Designing a minibinder against a PD-(D/E)XK nuclease-like protein

The target is a PD-(D/E)XK nuclease-like domain-containing protein from Candidatus Arsenophonus triatominarum, or possibly one domain of it. The site is a largely hydrophobic surface formed by strands and a neighbouring helix, bordered by loops that carry acidic residues.

Target sequence: MLKKDDFEQIELMRDSALVSELLENGEPELSIFYHTEKGTLLKIRPDWLGLYSGASFILDVKTTDDFHDFGKSVDKFGYHLQAAFYQIIAQKVFNLDIDFLFCAIGKRPECGRYPVQLGMLDEEDSEEGVIQVNHVIDALENGRETQAFATLSRPFWAKQADRKRREALVLT

Starting binder, 76 residues: MSRLDDYNKEVVKVLLELLARKFRRMRKNGKKIPPEQFKEVEEILKAFYEFFKEEGDDDGVDEVKFLLKILKEIAQ

The predicted pose of the binder on its target:
């Protein structure tokens, strides 16, 4: 099971004193709810919501076919938009700046074990993600006030990531 | 330590970036770190300094020195 293998890789990382401190203070799988000003209910459930020496962060575990080029997985699946959505909701609920960490786990063993790495989006990509997610939320609420569908879904975010990728390729 | 064992170095770099973003935000917003937390963070940064020094990572050493300077600027 992917969750079991992911947990075993994270447990190997916990043997490091530095990683154990990262997981020392926090809550797993905490449901966080936010009512927007227009009354839409939004929900996140981070894998880990933690505190490291006063720095608030979310840790999210991702398995990937693109371990050595994780940026491909970010673009393909819209992880920067997911990160931004979580950061926006957490900021609104806690009034805190929260950073988003990916724990990427490769799907194929290398040298007898699954590779694991931690990473963060750079601040520019994080800020762009926040702008896009706020725009999407605003458009959803303004364009759908007569329809009772208030759930943001992953297919919508995946479609936006694909459009953004195509636009970037054209501009570069 | 093999290339696959660089995970500890990458973890330390991520932790350092977390603190760096926190400190830059505090300085930008004029916020100050309380004395109890200052001591705790200073000890962590000193441990990162020794880690990068032992690894021979001069860029890491320089980054820690820079963050210690910012930490003094946001001290209460």
């Amino acid at each position: 099971m992917l969750k079991k293998d992911d947990f075993e890789q994270i447990e190997l990382m916990r043997d490091s004193a530095l990683v154990s401190e990262l997981l020392e203070n926090g809550e797993p799988e905490l449901s966080i709810f936010y009512h927007t000003e227009k009354g839409t209910l939004l929900k996140i459930r981070p894998d880990w919501l933690g505190l490291y020496s006063g720095a608030s962060f979310i840790l999210d575990v991702k398995t990937t076919d693109d371990f050595h080029d994780f940026g491909k997985s970010v673009d393909k699946f819209g992880y920067h938009l997911q990160a931004a959505f979580y950061q926006i909701i957490a900021q609104k609920v806690f009034n805190l700046d929260i950073d988003f960490l990916f724990c990427a786990i490769g799907k194929r063993p290398e040298c007898g074990r699954y590779p694991v790495q931690l990473g963060m989006l750079d601040e520019e990509d994080s800020e762009e993600g926040v702008i896009q997610v706020n725009h999407v939320i605003d458009a959803l609420e303004n364009g759908r006030e007569t329809q009772a569908f208030a759930t943001l879904s992953r297919p919508f975010w995946a479609k936006q990531a694909d459009r953004k990728r195509r636009e970037a390729l054209v501009l570069t | 330590m093999s290339r696959l064992d660089d995970y500890n170095k990458e973890v330390v770099k991520v932790l350092l970036e977390l603190l760096a973003r926190k400190f830059r935000r505090m300085r930008k917003n004029g916020k100050k770190i309380p004395p109890e937390q200052f001591k705790e963070v200073e000890e962590i940064l000193k441990a990162f300094y020794e880690f990068f020094k032992e690894e021979g990572d001069d860029d890491g050493v320089d980054e820690v020195k820079f963050l210690l300077k910012i930490l003094k600027e946001i001290a209460q």

All structures and binding effects here are predictions from computer-modelled interfaces, not measurements.

The binder's first helix lies along the site, running from target L18 and V19, past target Y52 and M120, to target D97 and D99. Each candidate is made from the reference, the best design so far, and compared with it. Target residues are always marked as such; all others belong to the binder.

1. What does L19->W do to the starting design? Result: The candidate is expected to be a much weaker binder. L19 rests against target Y52, whereas the tryptophan version cannot be placed reliably on the target. The large indole ring may not fit the space that leucine fills.

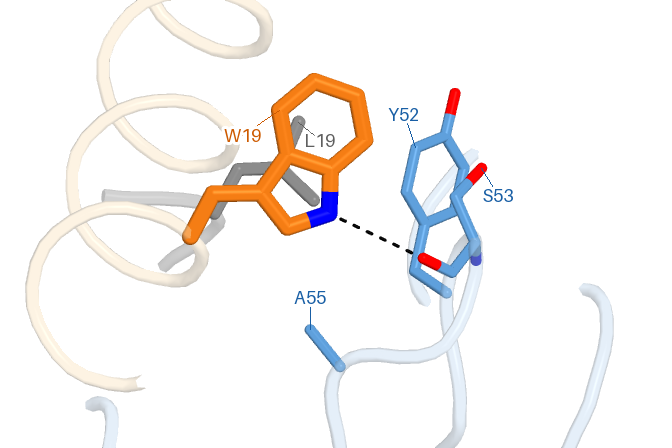
L19->W beside target Y52, S53 and A55, with the old side chain gray, the new one orange and target residues blue. Only one of the repeated predictions is pictured each time, with dashes for its possible hydrogen bonds; a bond that most other predictions lack is treated as absent in the text.

2. How does R21->G fare? Result: It scores far below the reference. R21 touches target M120 and E123, forms a salt bridge with target D99 and hydrogen-bonds to the backbone of target L121. With glycine, no dependable complex emerges, plausibly because it removes the side chain behind these contacts and also loosens the helix.

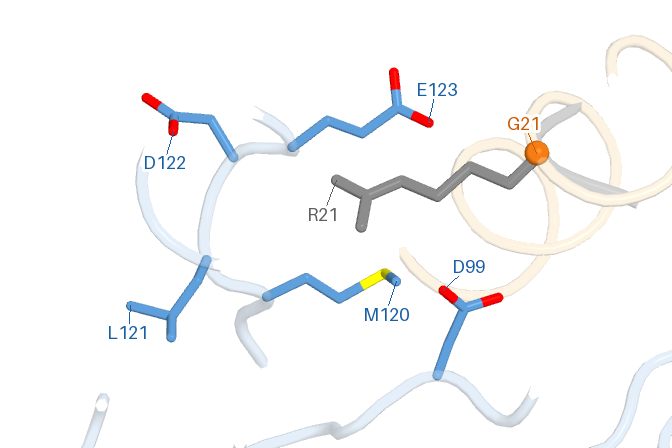
R21->G laid onto the earlier design's pose, with target D99, M120, L121 and E123.

3. Does Q37->E, in the second helix, change anything? Result: The edit is predicted to be harmless, but brings no gain and is not kept. Either side chain only grazes target S53 and G54. The salt bridge from R21 to target D99 disappears at no evident cost, suggesting that R21 offers more than that charge pair.

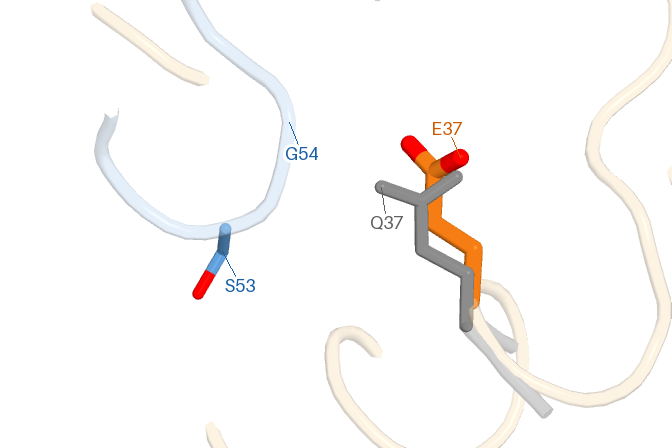
Q37->E near target S53 and G54.

4. What follows from L18->M? Result: The candidate is predicted to bind more weakly. Binder L18 nestles against target A55, F57 and D99, while the methionine version has an uncertain binding position. Both residues are hydrophobic, so leucine's branched shape may suit this spot better than a longer, more flexible chain.

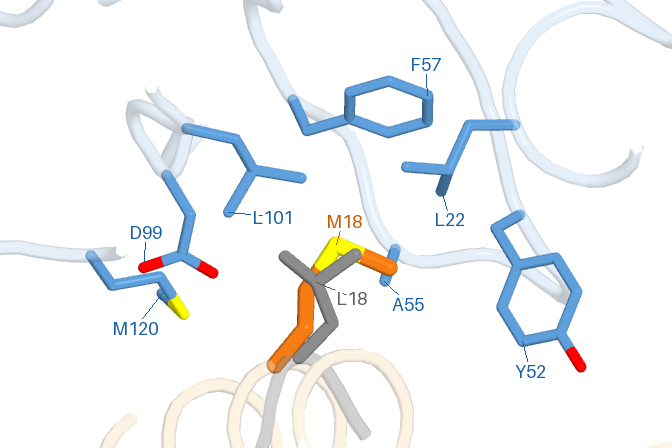
L18->M among target Y52, A55, F57, D99 and M120.

5. What about V14->R + L18->M? Result: The pair scores far below the reference. V14 sits on target L101, L118 and M120, close to the patch that binder L18 covers, and the edited binder finds no convincing placement. Since L18->M alone costs less, arginine probably adds damage by pushing a long, charged chain into hydrophobic surroundings.

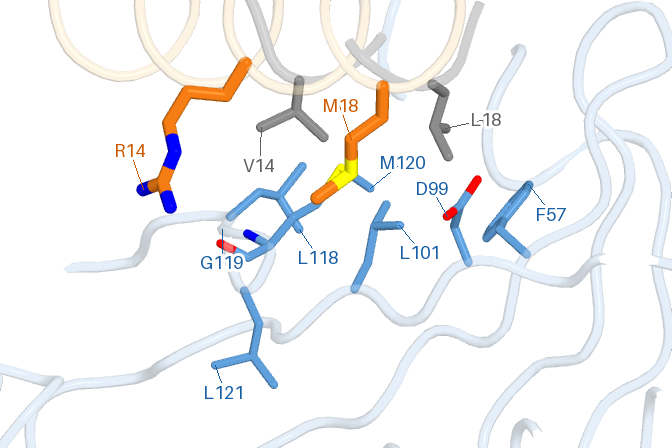
V14->R + L18->M laid onto the earlier design's pose, with target F57, D99, L101, L118 and M120.

6. How does V11->T compare? Result: It is expected to be a stronger binder and becomes the reference. Valine touches target L18, V19 and L118; threonine, similar in size but bearing a hydroxyl, retains only target L18. Elsewhere, E40 meets target S53, while R21 loses its salt bridge to target D99 and its contact with target E123. These shifts do not readily explain the gain.

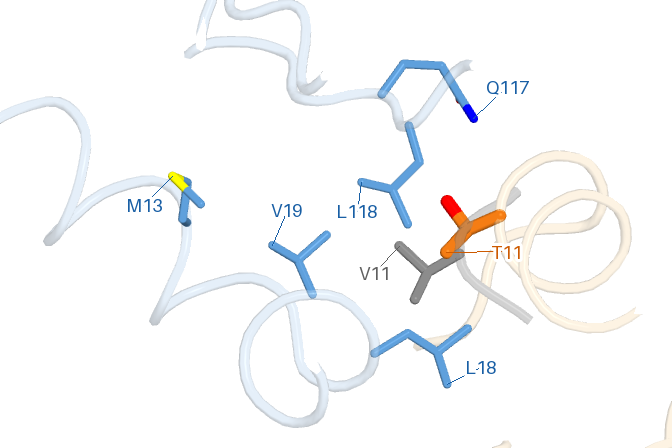
V11->T beside target L18, V19 and L118.

7. What is the effect of E17->D + R21->K? Result: Together they are predicted to be very harmful. In the reference, both residues lie against target M120, and R21 hydrogen-bonds to the backbone of target L121. The edits preserve charge yet leave no trustworthy pose. Reach or shape therefore seems to matter, though neither edit can be blamed individually.

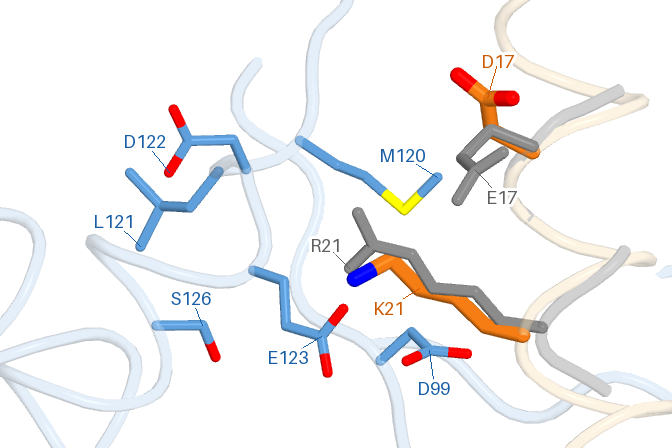
E17->D + R21->K near target D99, M120, L121 and E123.

8. How does L19->A fare? Result: This candidate is predicted to bind much more weakly. Alanine lacks most of the side chain that meets target Y52, and the modelled complex becomes unreliable. With tryptophan also scoring poorly, the position appears to need a hydrophobic residue of about leucine's size.

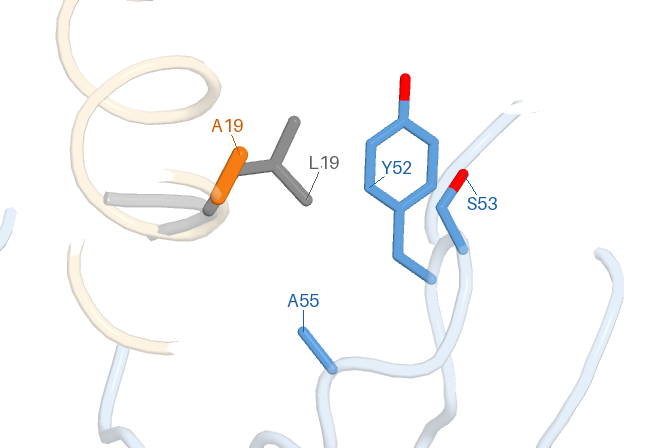
L19->A beside target Y52, S53 and A55.

9. What comes of R25->K + N29->R? Result: The candidate scores below the reference. K25 preserves arginine's contact with target D97 and salt bridge to target D99. R29 forms a salt bridge with target D97, which asparagine scarcely reaches, and R21 regains its bridge to target D99. However, E17 now lies near the like-charged target E123. That repulsion might contribute, but the contacts do not settle the cause.

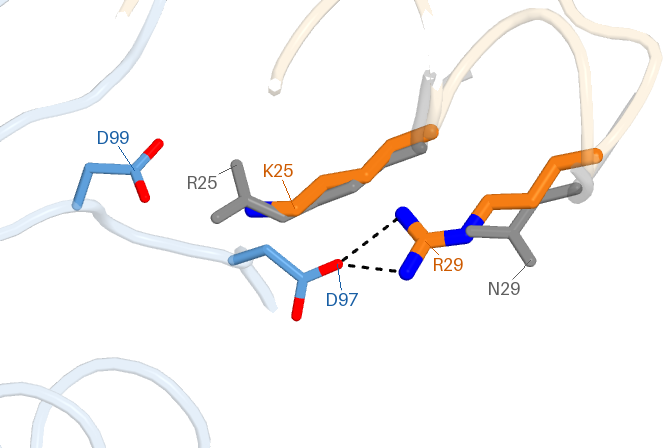
R25->K + N29->R with target D97 and D99.

10. Does K22->R make a difference? Result: It scores about level with the reference, which stays. Both residues lie against target G54 and A55 and hydrogen-bond to the backbone of target G54. Arginine adds a bond to the backbone of target S53, perhaps worth little because water competes for it.

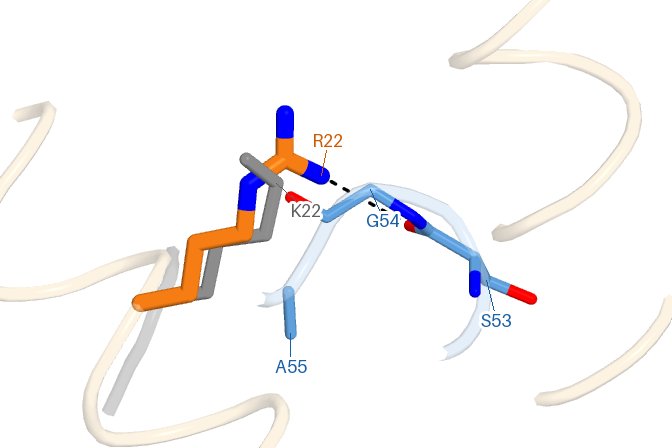
K22->R beside target S53, G54 and A55.

11. What does N8->H + K22->N do? Result: The candidate is predicted to bind more tightly, and both edits are carried forward. N8 has no consistent partner in the reference, whereas histidine's ring settles against target L18. N22 still touches target A55 but gives up target G54, including the hydrogen bond. Elsewhere, R3 meets and hydrogen-bonds to target H68, V14 reaches target G119, and R24 loses its salt bridge to target E123. The added packing may help, but the credit cannot be divided between the edits.

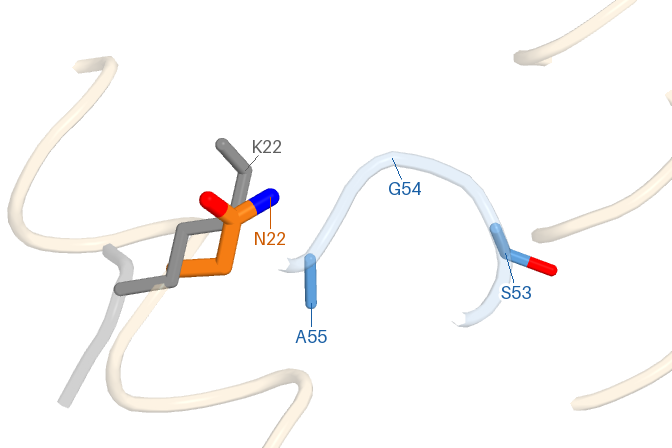
K22->N beside target S53, G54 and A55.

12. How does E10->Q compare? Result: Predicted binding is essentially unchanged, so E10 stays. Glutamate leans on target Q117, while neutral glutamine only brushes target Q117 and L118. Y7 gains contact with target H68, and Q37 loses a hydrogen bond to the backbone of target S53. The charge at position 10 appears dispensable.

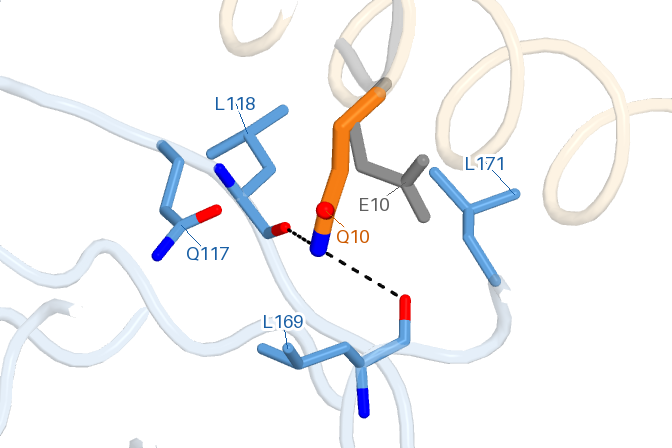
E10->Q near target Q117 and L118.

13. What happens with F23->K? Result: A much weaker binder is expected. F23 has no lasting contact with the target, yet the lysine version cannot be positioned with confidence. Interface contacts do not explain this. Phenylalanine may support packing between the binder's own helices, which a charged residue could disrupt.

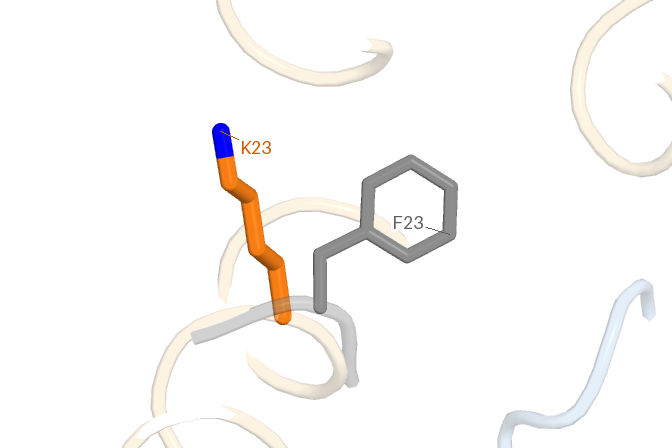
F23->K, with no target residue close enough to be drawn.

14. What is the effect of V41->S, in the second helix? Result: The edit is predicted to be helpful and joins the reference. Valine simply rests against target S53, whereas serine hydrogen-bonds to it, with one bond involving backbone. I44 also comes into contact with target Y52. A small polar side chain probably suits this loop and lets the helix settle closer.

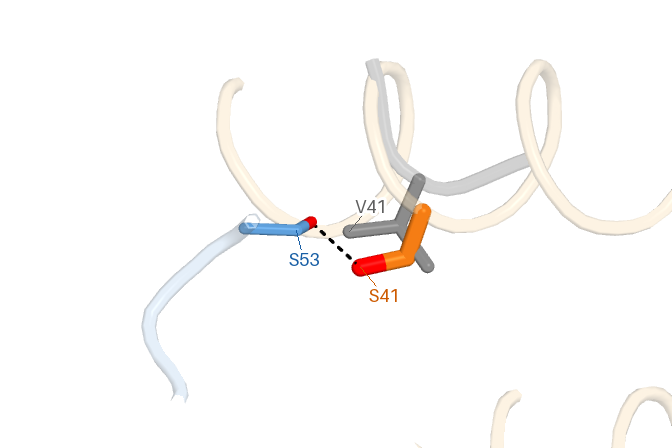
V41->S beside target S53.

15. What follows from K13->R? Result: The candidate scores on a par with the reference and is set aside. Neither residue engages the target consistently, and the positive charge is preserved, which probably leaves the interface undisturbed.

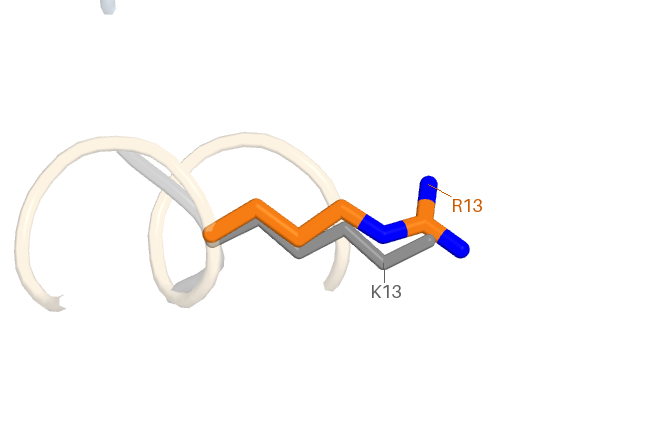
K13->R, with no target residue near enough to be shown.

16. How does N29->R fare alone? Result: It is predicted to be harmless, without a benefit that would change the reference. A glancing contact with target D97 again becomes a salt bridge. This points to R25->K as the likelier problem in candidate 9, although the reference has changed since then.

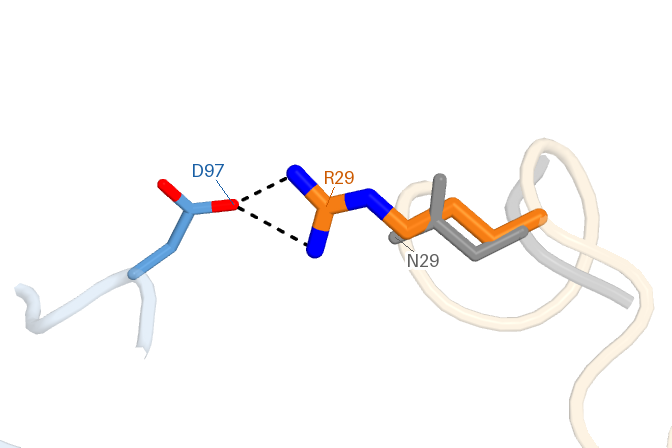
N29->R beside target D97.

17. What does H8->E do? Result: The candidate is expected to bind about equally well, and H8 is retained. Glutamate lies against target L18 just as histidine does, suggesting that this contact needs some side-chain reach but not a ring.

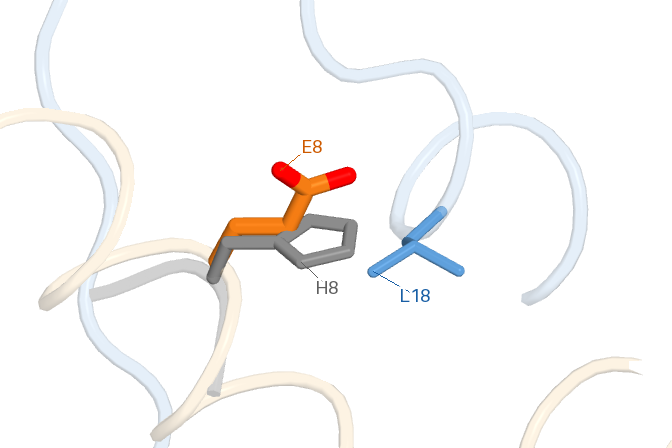
H8->E beside target L18.

The best design is candidate 14, which carries N8->H + V11->T + K22->N + V41->S. It is predicted to bind much more tightly than the start, and its interface is modelled with confidence.

Final binder: MSRLDDYHKETVKVLLELLARNFRRMRKNGKKIPPEQFKESEEILKAFYEFFKEEGDDDGVDEVKFLLKILKEIAQ

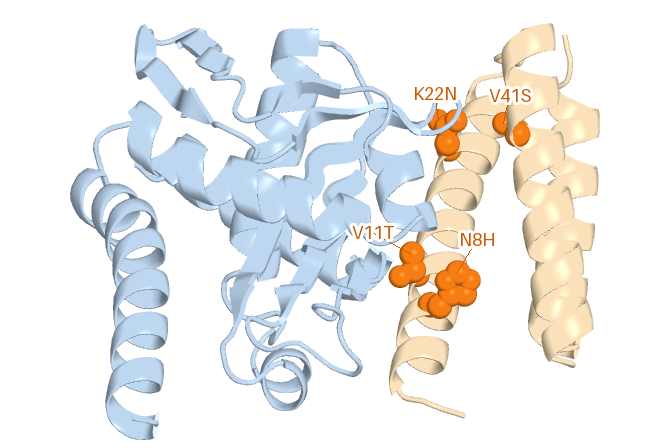
The final complex, with the target pale blue, the binder pale orange and the side chains that differ from the start as orange spheres.

For this target, the predictions favor a first helix with closely fitted hydrophobic side chains: V14 on target L118, L15 among target L18, L22 and Y52, binder L18 against target A55 and F57, and L19 on target Y52. Beside these, they favor arginine at 21, reaching target D99 and the backbone of target L121, and probably at 25, facing target D97 and D99.

Around that core, the predictions favor modest polar residues: threonine at 11, serine at 41 to hydrogen-bond with target S53, and histidine at 8 together with asparagine at 22. Glutamate serves about as well at 8, and positions 10, 13, 29 and 37 tolerate the single edits tried.

The changes to avoid, by the same predictions, are a much larger or smaller residue at 19, methionine at 18, arginine at 14, glycine at 21, shortening 17 and 21 together, and replacing F23 with lysine. An extra salt bridge or hydrogen bond does not by itself ensure stronger predicted binding.